# Side-chain substitutions in a minibinder against ThiS

Target, the thiamine biosynthesis protein ThiS from Aquabacterium: MPASAGGRHPFTRQDHVMSHSDELTIHTDRGPLTLRAGSTLADAVDLVLAGTDRDPASVATAVNGGFVPRDARARHVLADGDAVLCFSPITGG

Starting minibinder, 85 residues: QLNKLKIAGFSEVAFYSNGNPILGTRFRIKDMTVDVYLLKKKDGSVELAVELDRPGKPIVSYYQKTIPEKEAKKTLEKIIEKLKQ

Backbone model:
């Protein structure tokens, strides 16, 4: 069989991790939330607040028991199974 | 409740992450809103975090450090004193 334009060789891994668009699941107080692999905490907050009039800046977040400041959310990449808590500070006036 | 946070150290509130108590409070200094968070760790240390929100500016992390619990009140008082200047 000649090597046609579809040129396949048994040693070539053409399926070598070409797609990493696996989903991940995070766990919130409102239950599990499914996100694309590579999603950030900022993405998760946007999804949690979608359809509401609440501003992402109005909530605080913690991941796996550690505080994640608002200015770090966009670079905080989530992992499957992460525990994400959204909460608000107690207002004192 | 918030006076207890400022005066007597931190009272636990019903915010939990992975079973660790979280305490948060918000107050104002001059033209900015100051958010303070205390996350108690299983080893007895606490993560103290402070964020600042000024009108027309991005919210910034001013302080975030894990410290011994007994140091938390003193550390927060120093931070607030600096912010009032």
């Amino acid at each position: 069989m000649p090597a046609s334009a579809g040129g396949r060789h048994p040693f070539t891994r053409q399926d070598h991790v070409m797609s990493h668009s696996d989903e991940l699941t995070i766990h919130t107080d409102r239950g599990p939330l499914t996100l694309r692999a590579g999603s950030t905490l900022a993405d998760a907050v946007d999804l949690v607040l979608a359809g509401t009039d609440r501003d992402p800046a109005s909530v605080a977040t913690a991941v796996n028991g550690g505080f994640v400041p608002r200015d770090a959310r966009a670079r905080h990449v989530l992992a499957d199974g992460d525990a994400v808590l959204c909460f608000s500070p107690i207002t004192g006036g | 409740q918030l006076n207890k946070l400022k005066i007597a150290g931190f009272s636990e509130v019903a915010f939990y992450s992975n079973g660790n108590p979280i305490l948060g409070t918000r107050f104002r200094i001059k033209d900015m809103t100051v958010d303070v968070y205390l996350l108690k760790k299983k080893d007895g240390s606490v993560e103290l975090a402070v964020e600042l929100d000024r009108p027309g500016k991005p919210i910034v992390s001013y302080y975030q450090k894990t410290i011994p619990e007994k140091e938390a009140k003193k550390t927060l008082e120093k931070i607030i004193e600096k912010l009032k200047q």

The binder's five-stranded sheet faced a target surface spanning Phe67, Pro69, Arg70, Phe87, Pro89 and Ile90. Its Tyr37, Leu39, Glu47, Ala49 and Glu51 surrounded target Phe67, while its Asp35 and Glu51 formed salt bridges with target Arg70.

All structures were computer models, and all effects on binding were predicted from them rather than measured. Each variant was built on and compared with the incumbent, the best design up to that point. Residues below are the binder's unless assigned to the target.

## 1. Lys41Gln + Val60Thr

This pair was predicted to improve binding and was carried forward. On strand 3, Gln41 preserved the lysine's hydrogen bond to the backbone of target Gly65, now without a charge. Thr60, like the valine, only grazed target Asp71. The contacts did not explain the gain.

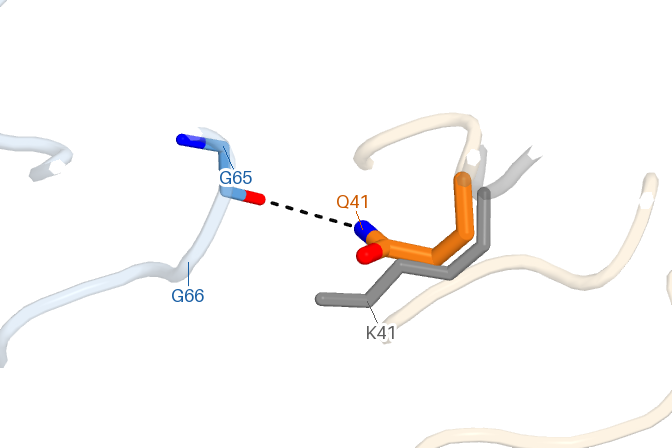
Lys41Gln near target Gly65 and Gly66, with the old side chain gray, the new one orange and target residues blue. Throughout, dashed lines are the polar contacts of just the one model drawn; only those that persist from model to model count as bonds in the text.

## 2. Gln41Glu + Ala49Met

The variant underperformed in silico and was dropped. Glu41 lost the bond to target Gly65. Met49, on strand 4, reached target Pro69 as well as Phe67, but neighboring Glu51 stopped packing against target Phe67 and Arg70. Either the missing bond or crowding could have been responsible.

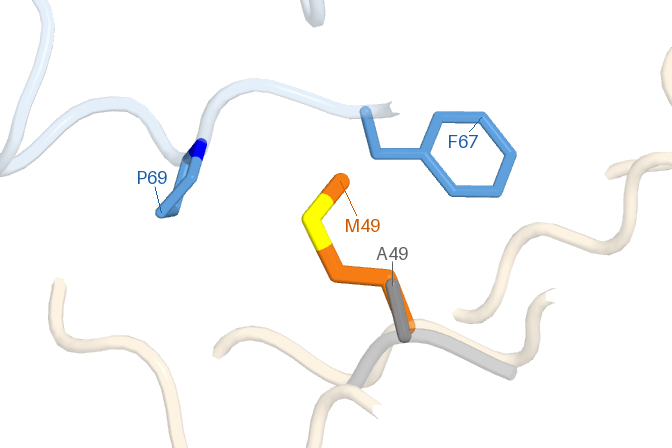
Ala49Met with target Phe67 and Pro69.

## 3. Asp35Pro + Glu51Asp

These substitutions were expected to hurt badly and were not kept. Pro35 gave up its salt bridge to target Arg70, and proline also fits poorly in strands. The shorter Asp51 retained its own bridge but lost the backbone hydrogen bond to that arginine and its packing against target Phe67, Pro69 and Arg70.

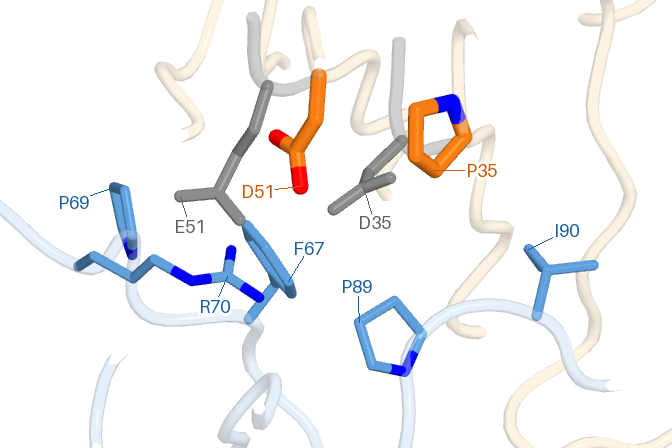
Glu51Asp and Asp35Pro with target Phe67, Pro69, Arg70, Pro89 and Ile90.

## 4. Glu47Lys

Lysine was predicted to impair binding severely, so Glu47 stayed. This strand 4 glutamate had both rested against target Phe67 and hydrogen-bonded to its backbone. The variant could not be placed reliably, possibly because lysine cannot accept a hydrogen bond as a carboxylate does.

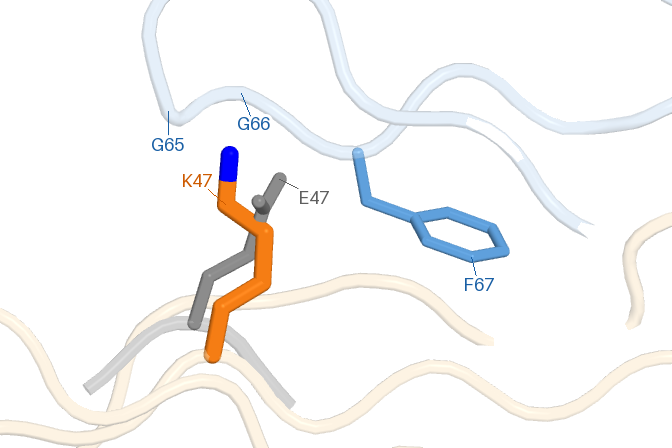
Glu47Lys with target Gly65, Gly66 and Phe67.

## 5. Ala14Phe + Leu39Ala + Ile59Pro + Lys73His

The combination underperformed by a wide margin in silico and was discarded. Phe14 lost the alanine's contact with target Phe87, and Ala39 no longer reached target Gly66 or Phe67. Pro59 still lay against target Arg70, while helix position 73 remained outside the interface. The lost packing probably outweighed a new salt bridge from Asp53 to target Arg70.

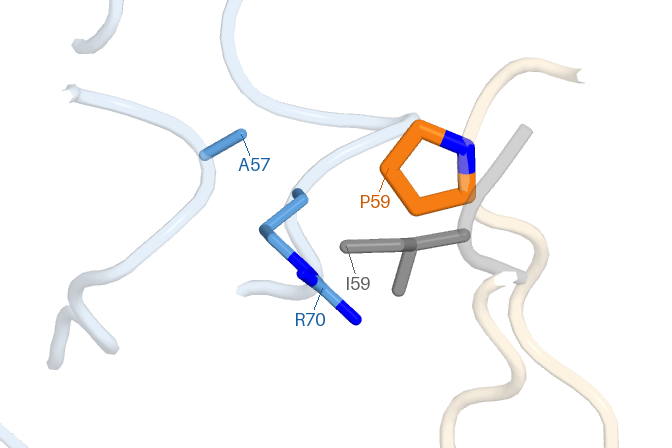
Ile59Pro with target Ala57 and Arg70.

## 6. Gly24Met + Glu47Phe

This pair was expected to hurt greatly and was rejected. No dependable binding geometry emerged. Gly24 had only brushed target Pro89, whereas Glu47 had bonded to the target backbone, which phenylalanine's ring cannot do. That made position 47 the likelier cause.

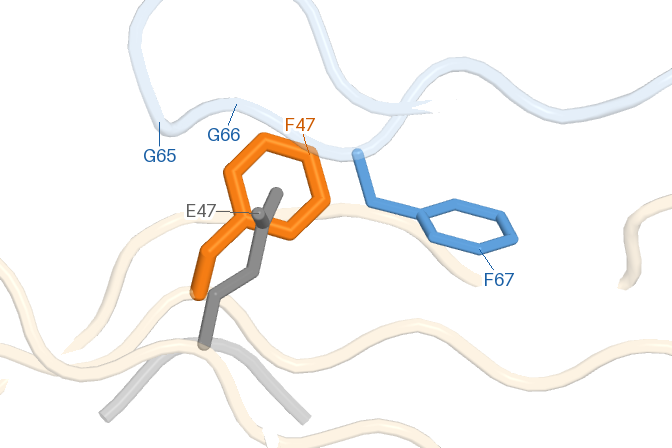
Glu47Phe with target Gly65, Gly66 and Phe67.

## 7. Arg26Val + Leu39Phe + Thr60Glu + Ser61Val

Together these were predicted to impair binding sharply, and the incumbent stood. Phe39 spread across target Ala62, Phe67 and Phe87, but Val26 lost target Ile90 and Glu60 made no steady contact. Ser61's backbone hydrogen bond to target Asp71 disappeared, as did the bonds from Asp35's salt bridge and from Glu51 to the backbone at target Arg70. Extra aromatic packing apparently did not compensate.

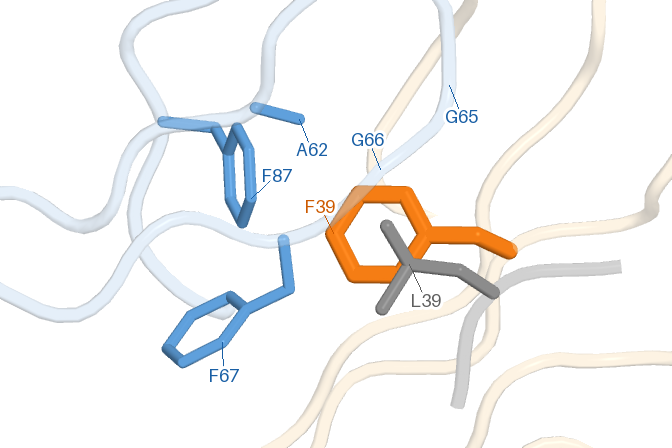
Leu39Phe with target Ala62, Phe67 and Phe87.

## 8. Asp35Glu

The variant outperformed the incumbent in silico and replaced it. Longer by a methylene, Glu35 kept the salt bridge to target Arg70 and also packed against target Pro89. Arg26 no longer sat near the like-charged target Arg70. Both effects may have helped, although Glu51 lost its packing against that arginine.

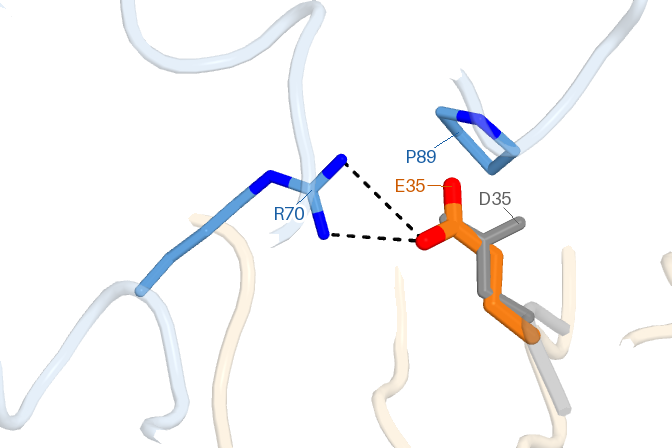
Asp35Glu with target Arg70 and Pro89.

## 9. Ala8Met + Glu35Arg + Lys40Pro + Lys70Ser

This set was expected to help and became the incumbent. Of the altered residues, only Arg35 touched the target steadily. It traded the salt bridge for a hydrogen bond to the backbone of target Ser58 and stayed against target Pro89, despite the nearby positive charge of target Arg70. Tyr37 gained contact with target Ser88, while Tyr16 lost a bond to target Gly65. Arginine's reach may have mattered, but its contribution was not isolated.

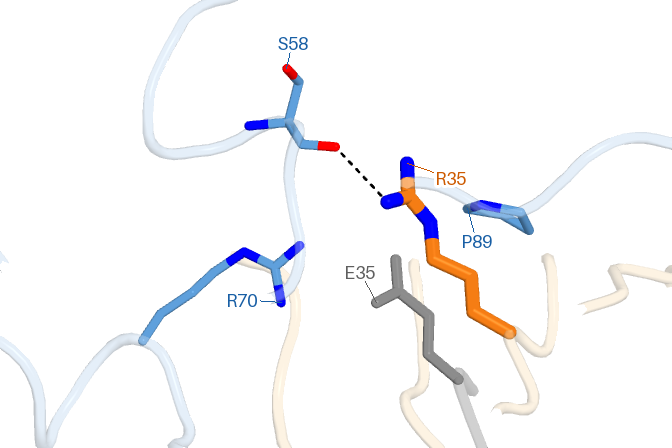
Glu35Arg with target Ser58, Arg70 and Pro89.

## 10. Ile22Glu + Arg35Gly

The pair was predicted to impair binding heavily and was dropped. Glu22, on strand 2, lost isoleucine's hydrophobic contact with target Phe87, and Gly35 had no side chain to reach target Ser58 or Pro89. The binder shifted, and Val13 came away from target residues 87–89.

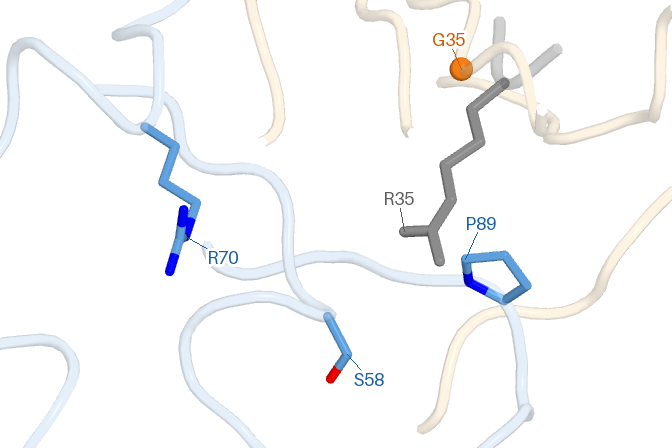
Arg35Gly with target Ser58, Arg70 and Pro89.

## 11. Glu47Arg

Arginine underperformed drastically in silico and was not retained. As with lysine and phenylalanine, the complex was too uncertain to interpret. None of these side chains accepts hydrogen bonds, suggesting that the backbone of target Phe67 needed an acceptor here.

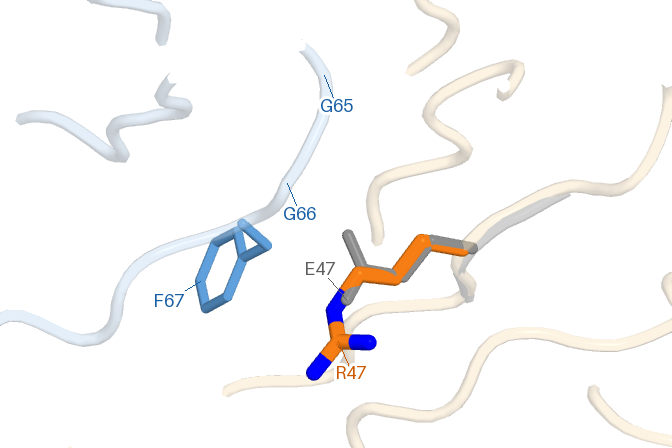
Glu47Arg laid onto the incumbent's pose, with target Gly65, Gly66 and Phe67.

## 12. Glu12Met + Phe15Leu + Arg26Gln + Ala49Ile

These substitutions were expected to hurt and were set aside. Positions 12 and 15 stayed peripheral, and Ile49 met target Phe67 as alanine had. Gln26 only skimmed target Pro89, where arginine had packed, and Arg35 lost its bond to target Ser58. Loosening at this edge was a plausible cause.

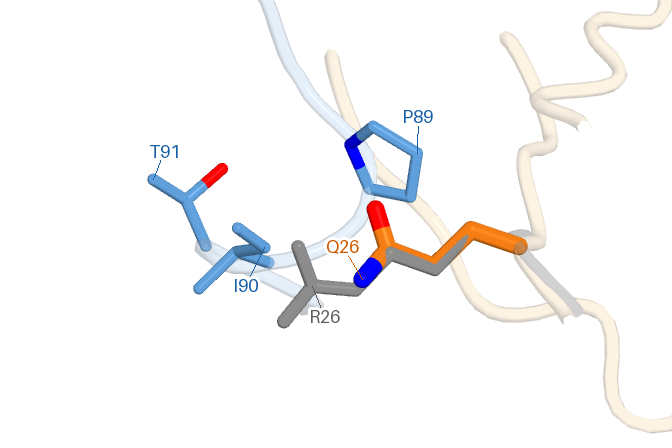
Arg26Gln with target Pro89, Ile90 and Thr91.

## 13. Glu51Ser

This substitution was predicted to impair binding greatly, so glutamate remained. The model found no reliable placement. Short, neutral serine presumably could neither pair with target Arg70 nor cover target Phe67, as Glu51 had from strand 4.

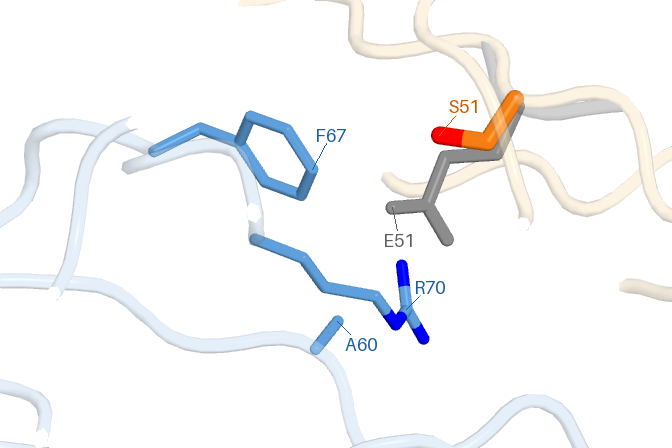
Glu51Ser laid onto the incumbent's pose, with target Ala60, Phe67 and Arg70.

## 14. Arg26His + Ile59Val

The variant underperformed in silico, leaving the incumbent in place. His26 packed against target Ile90 instead of Pro89, while Val59 maintained the loop's contact with target Arg70. Arg35 again lost target Ser58, and Tyr37 lost target Ser88, hinting that these neighboring contacts were coupled.

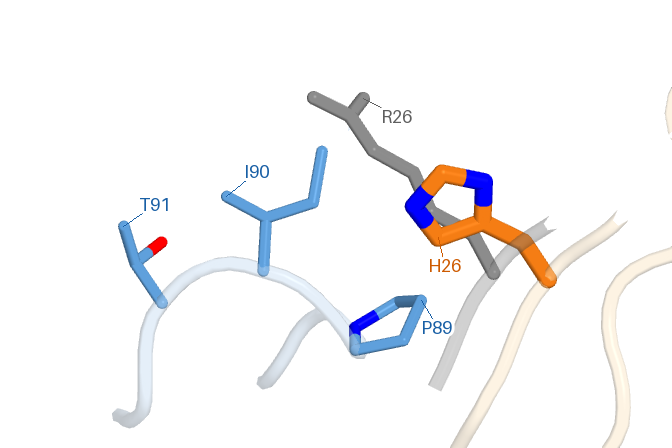
Arg26His with target Pro89, Ile90 and Thr91.

## 15. Tyr16Ile + Gly24Phe

This pair was expected to hurt and was not adopted. On strand 1, the smaller Ile16 lost most of tyrosine's contact with target Gly65 and Leu85. Phe24 reached target Pro89, perhaps displacing Arg26, which no longer did. Arg35's bond to target Ser58 also disappeared.

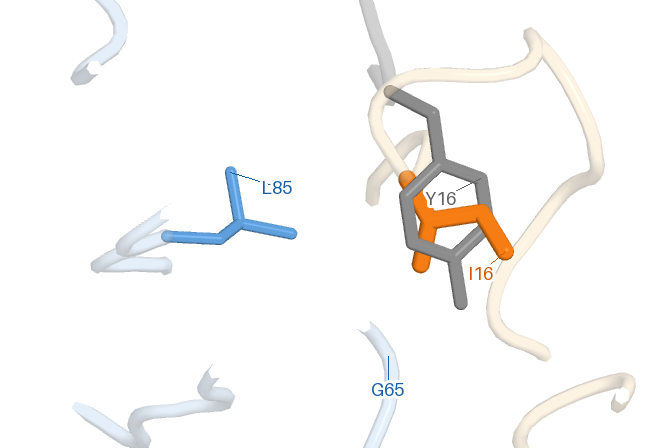
Tyr16Ile with target Gly65 and Leu85.

## 16. Ser11His

Histidine was predicted to leave binding essentially unchanged and was not carried forward. Serine had made no steady contact from strand 1, and the larger ring only brushed target Pro89 and Ile90, consistent with a peripheral position.

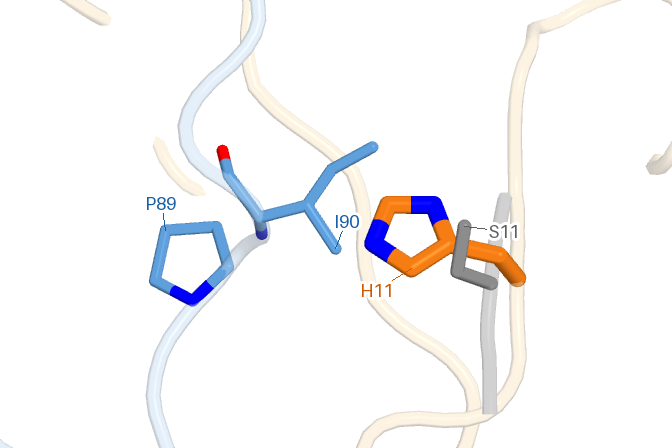
Ser11His with target Pro89 and Ile90.

## 17. Phe15Leu + Arg35Leu + Glu51Arg + Gln64Glu

The combination fell far short of the incumbent in silico and was discarded. It yielded no trustworthy complex. Phe15 had been marginal, but Leu35 could not bond to target Ser58, and Arg51 replaced the partner of target Arg70 with a like charge. Glu64 also altered a residue bonded to the backbone of target Phe67. The individual effects could not be separated.

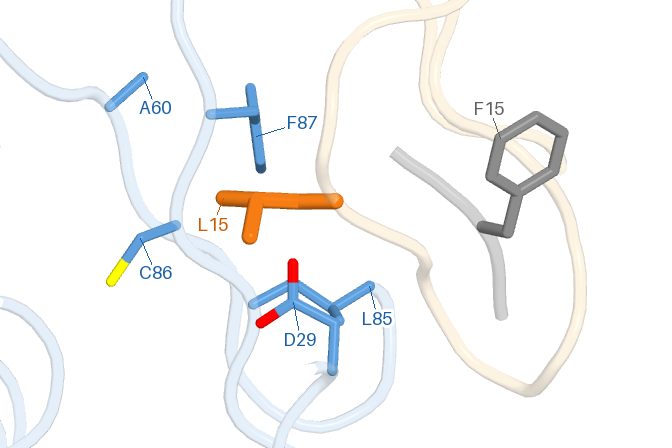
Phe15Leu laid onto the incumbent's pose, with target Leu85, Cys86 and Phe87.

## 18. Glu12Met + Val13Ala + Ala14Tyr + Arg35Gln

These substitutions were predicted to impair binding and were dropped. The binder shifted, with Met12 against target Pro89 and Ile90 and Tyr14 hydrogen-bonded to the backbone of target Ser88. However, Ala13 lost valine's packing along target residues 87–89, and Gln35 reached neither target Ser58 nor Pro89. The new contacts seemingly did not offset these losses.

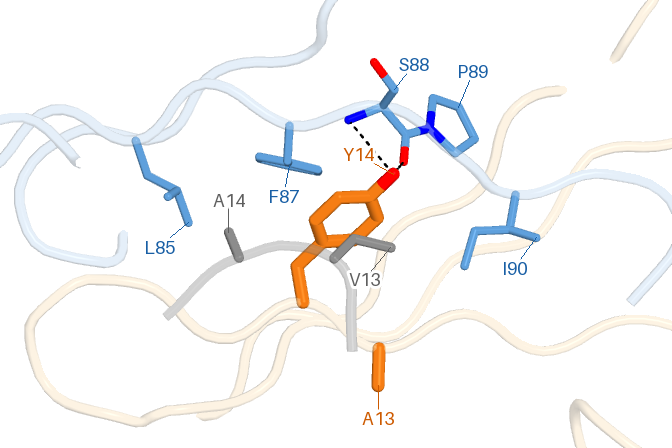
Ala14Tyr and Val13Ala with target Phe87, Ser88, Pro89 and Ile90.

## 19. Val13Ile + Phe15Pro

This pair was expected to hurt and was not kept. Ile13 retained target Phe87 but lost target Ser88 and Pro89. Pro15 remained marginal to the interface but may have distorted strand 1. Tyr16 regained its bond to target Gly65, while Arg35 lost its bond to target Ser58.

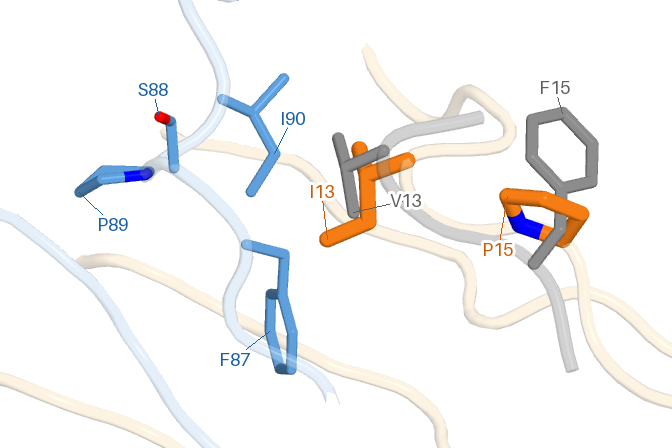
Val13Ile and Phe15Pro with target Phe87, Ser88, Pro89 and Ile90.

## Final design and what the predictions favor

Variant 9 was the best overall, with a confidently modelled interface, and far outperformed the starting design in silico. It carried Ala8Met + Asp35Arg + Lys40Pro + Lys41Gln + Val60Thr + Lys70Ser.

Final sequence: QLNKLKIMGFSEVAFYSNGNPILGTRFRIKDMTVRVYLLPQKDGSVELAVELDRPGKPITSYYQKTIPESEAKKTLEKIIEKLKQ

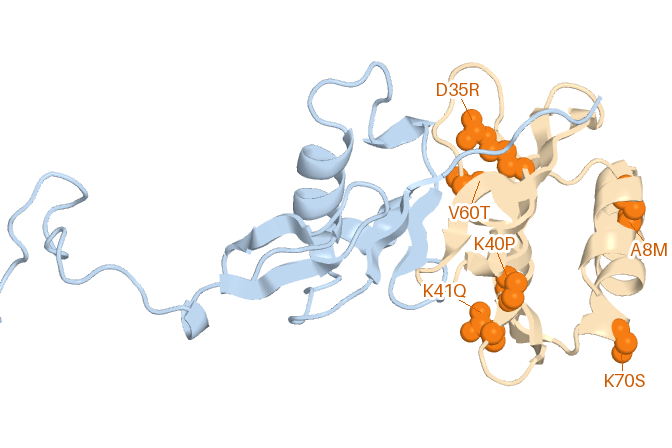
The final complex, with the target pale blue, the binder pale orange and side chains that differ from the start as orange spheres.

The predictions favored a sheet that covered target Phe67 and bonded to the exposed backbone around it. The clearest preferences, supported by single substitutions, were for Glu47 as a likely acceptor for that backbone and Glu51 as a long acidic partner for target Arg70. Position 35 did best with a long, charged side chain reaching target Pro89, either glutamate paired with target Arg70 or arginine bonded to target Ser58.

Combined substitutions gave weaker support for keeping Leu39 and a small Ala49 against target Phe67, Val13 and Ile22 against target Phe87, Arg26 against target Pro89, and Tyr16 and Gln41 beside target Gly65. Tyr37, which spanned both target phenylalanines, was never varied.

The models argued against basic or aromatic residues at position 47, short or basic ones at 51, and added bulk that came at the cost of existing hydrogen bonds.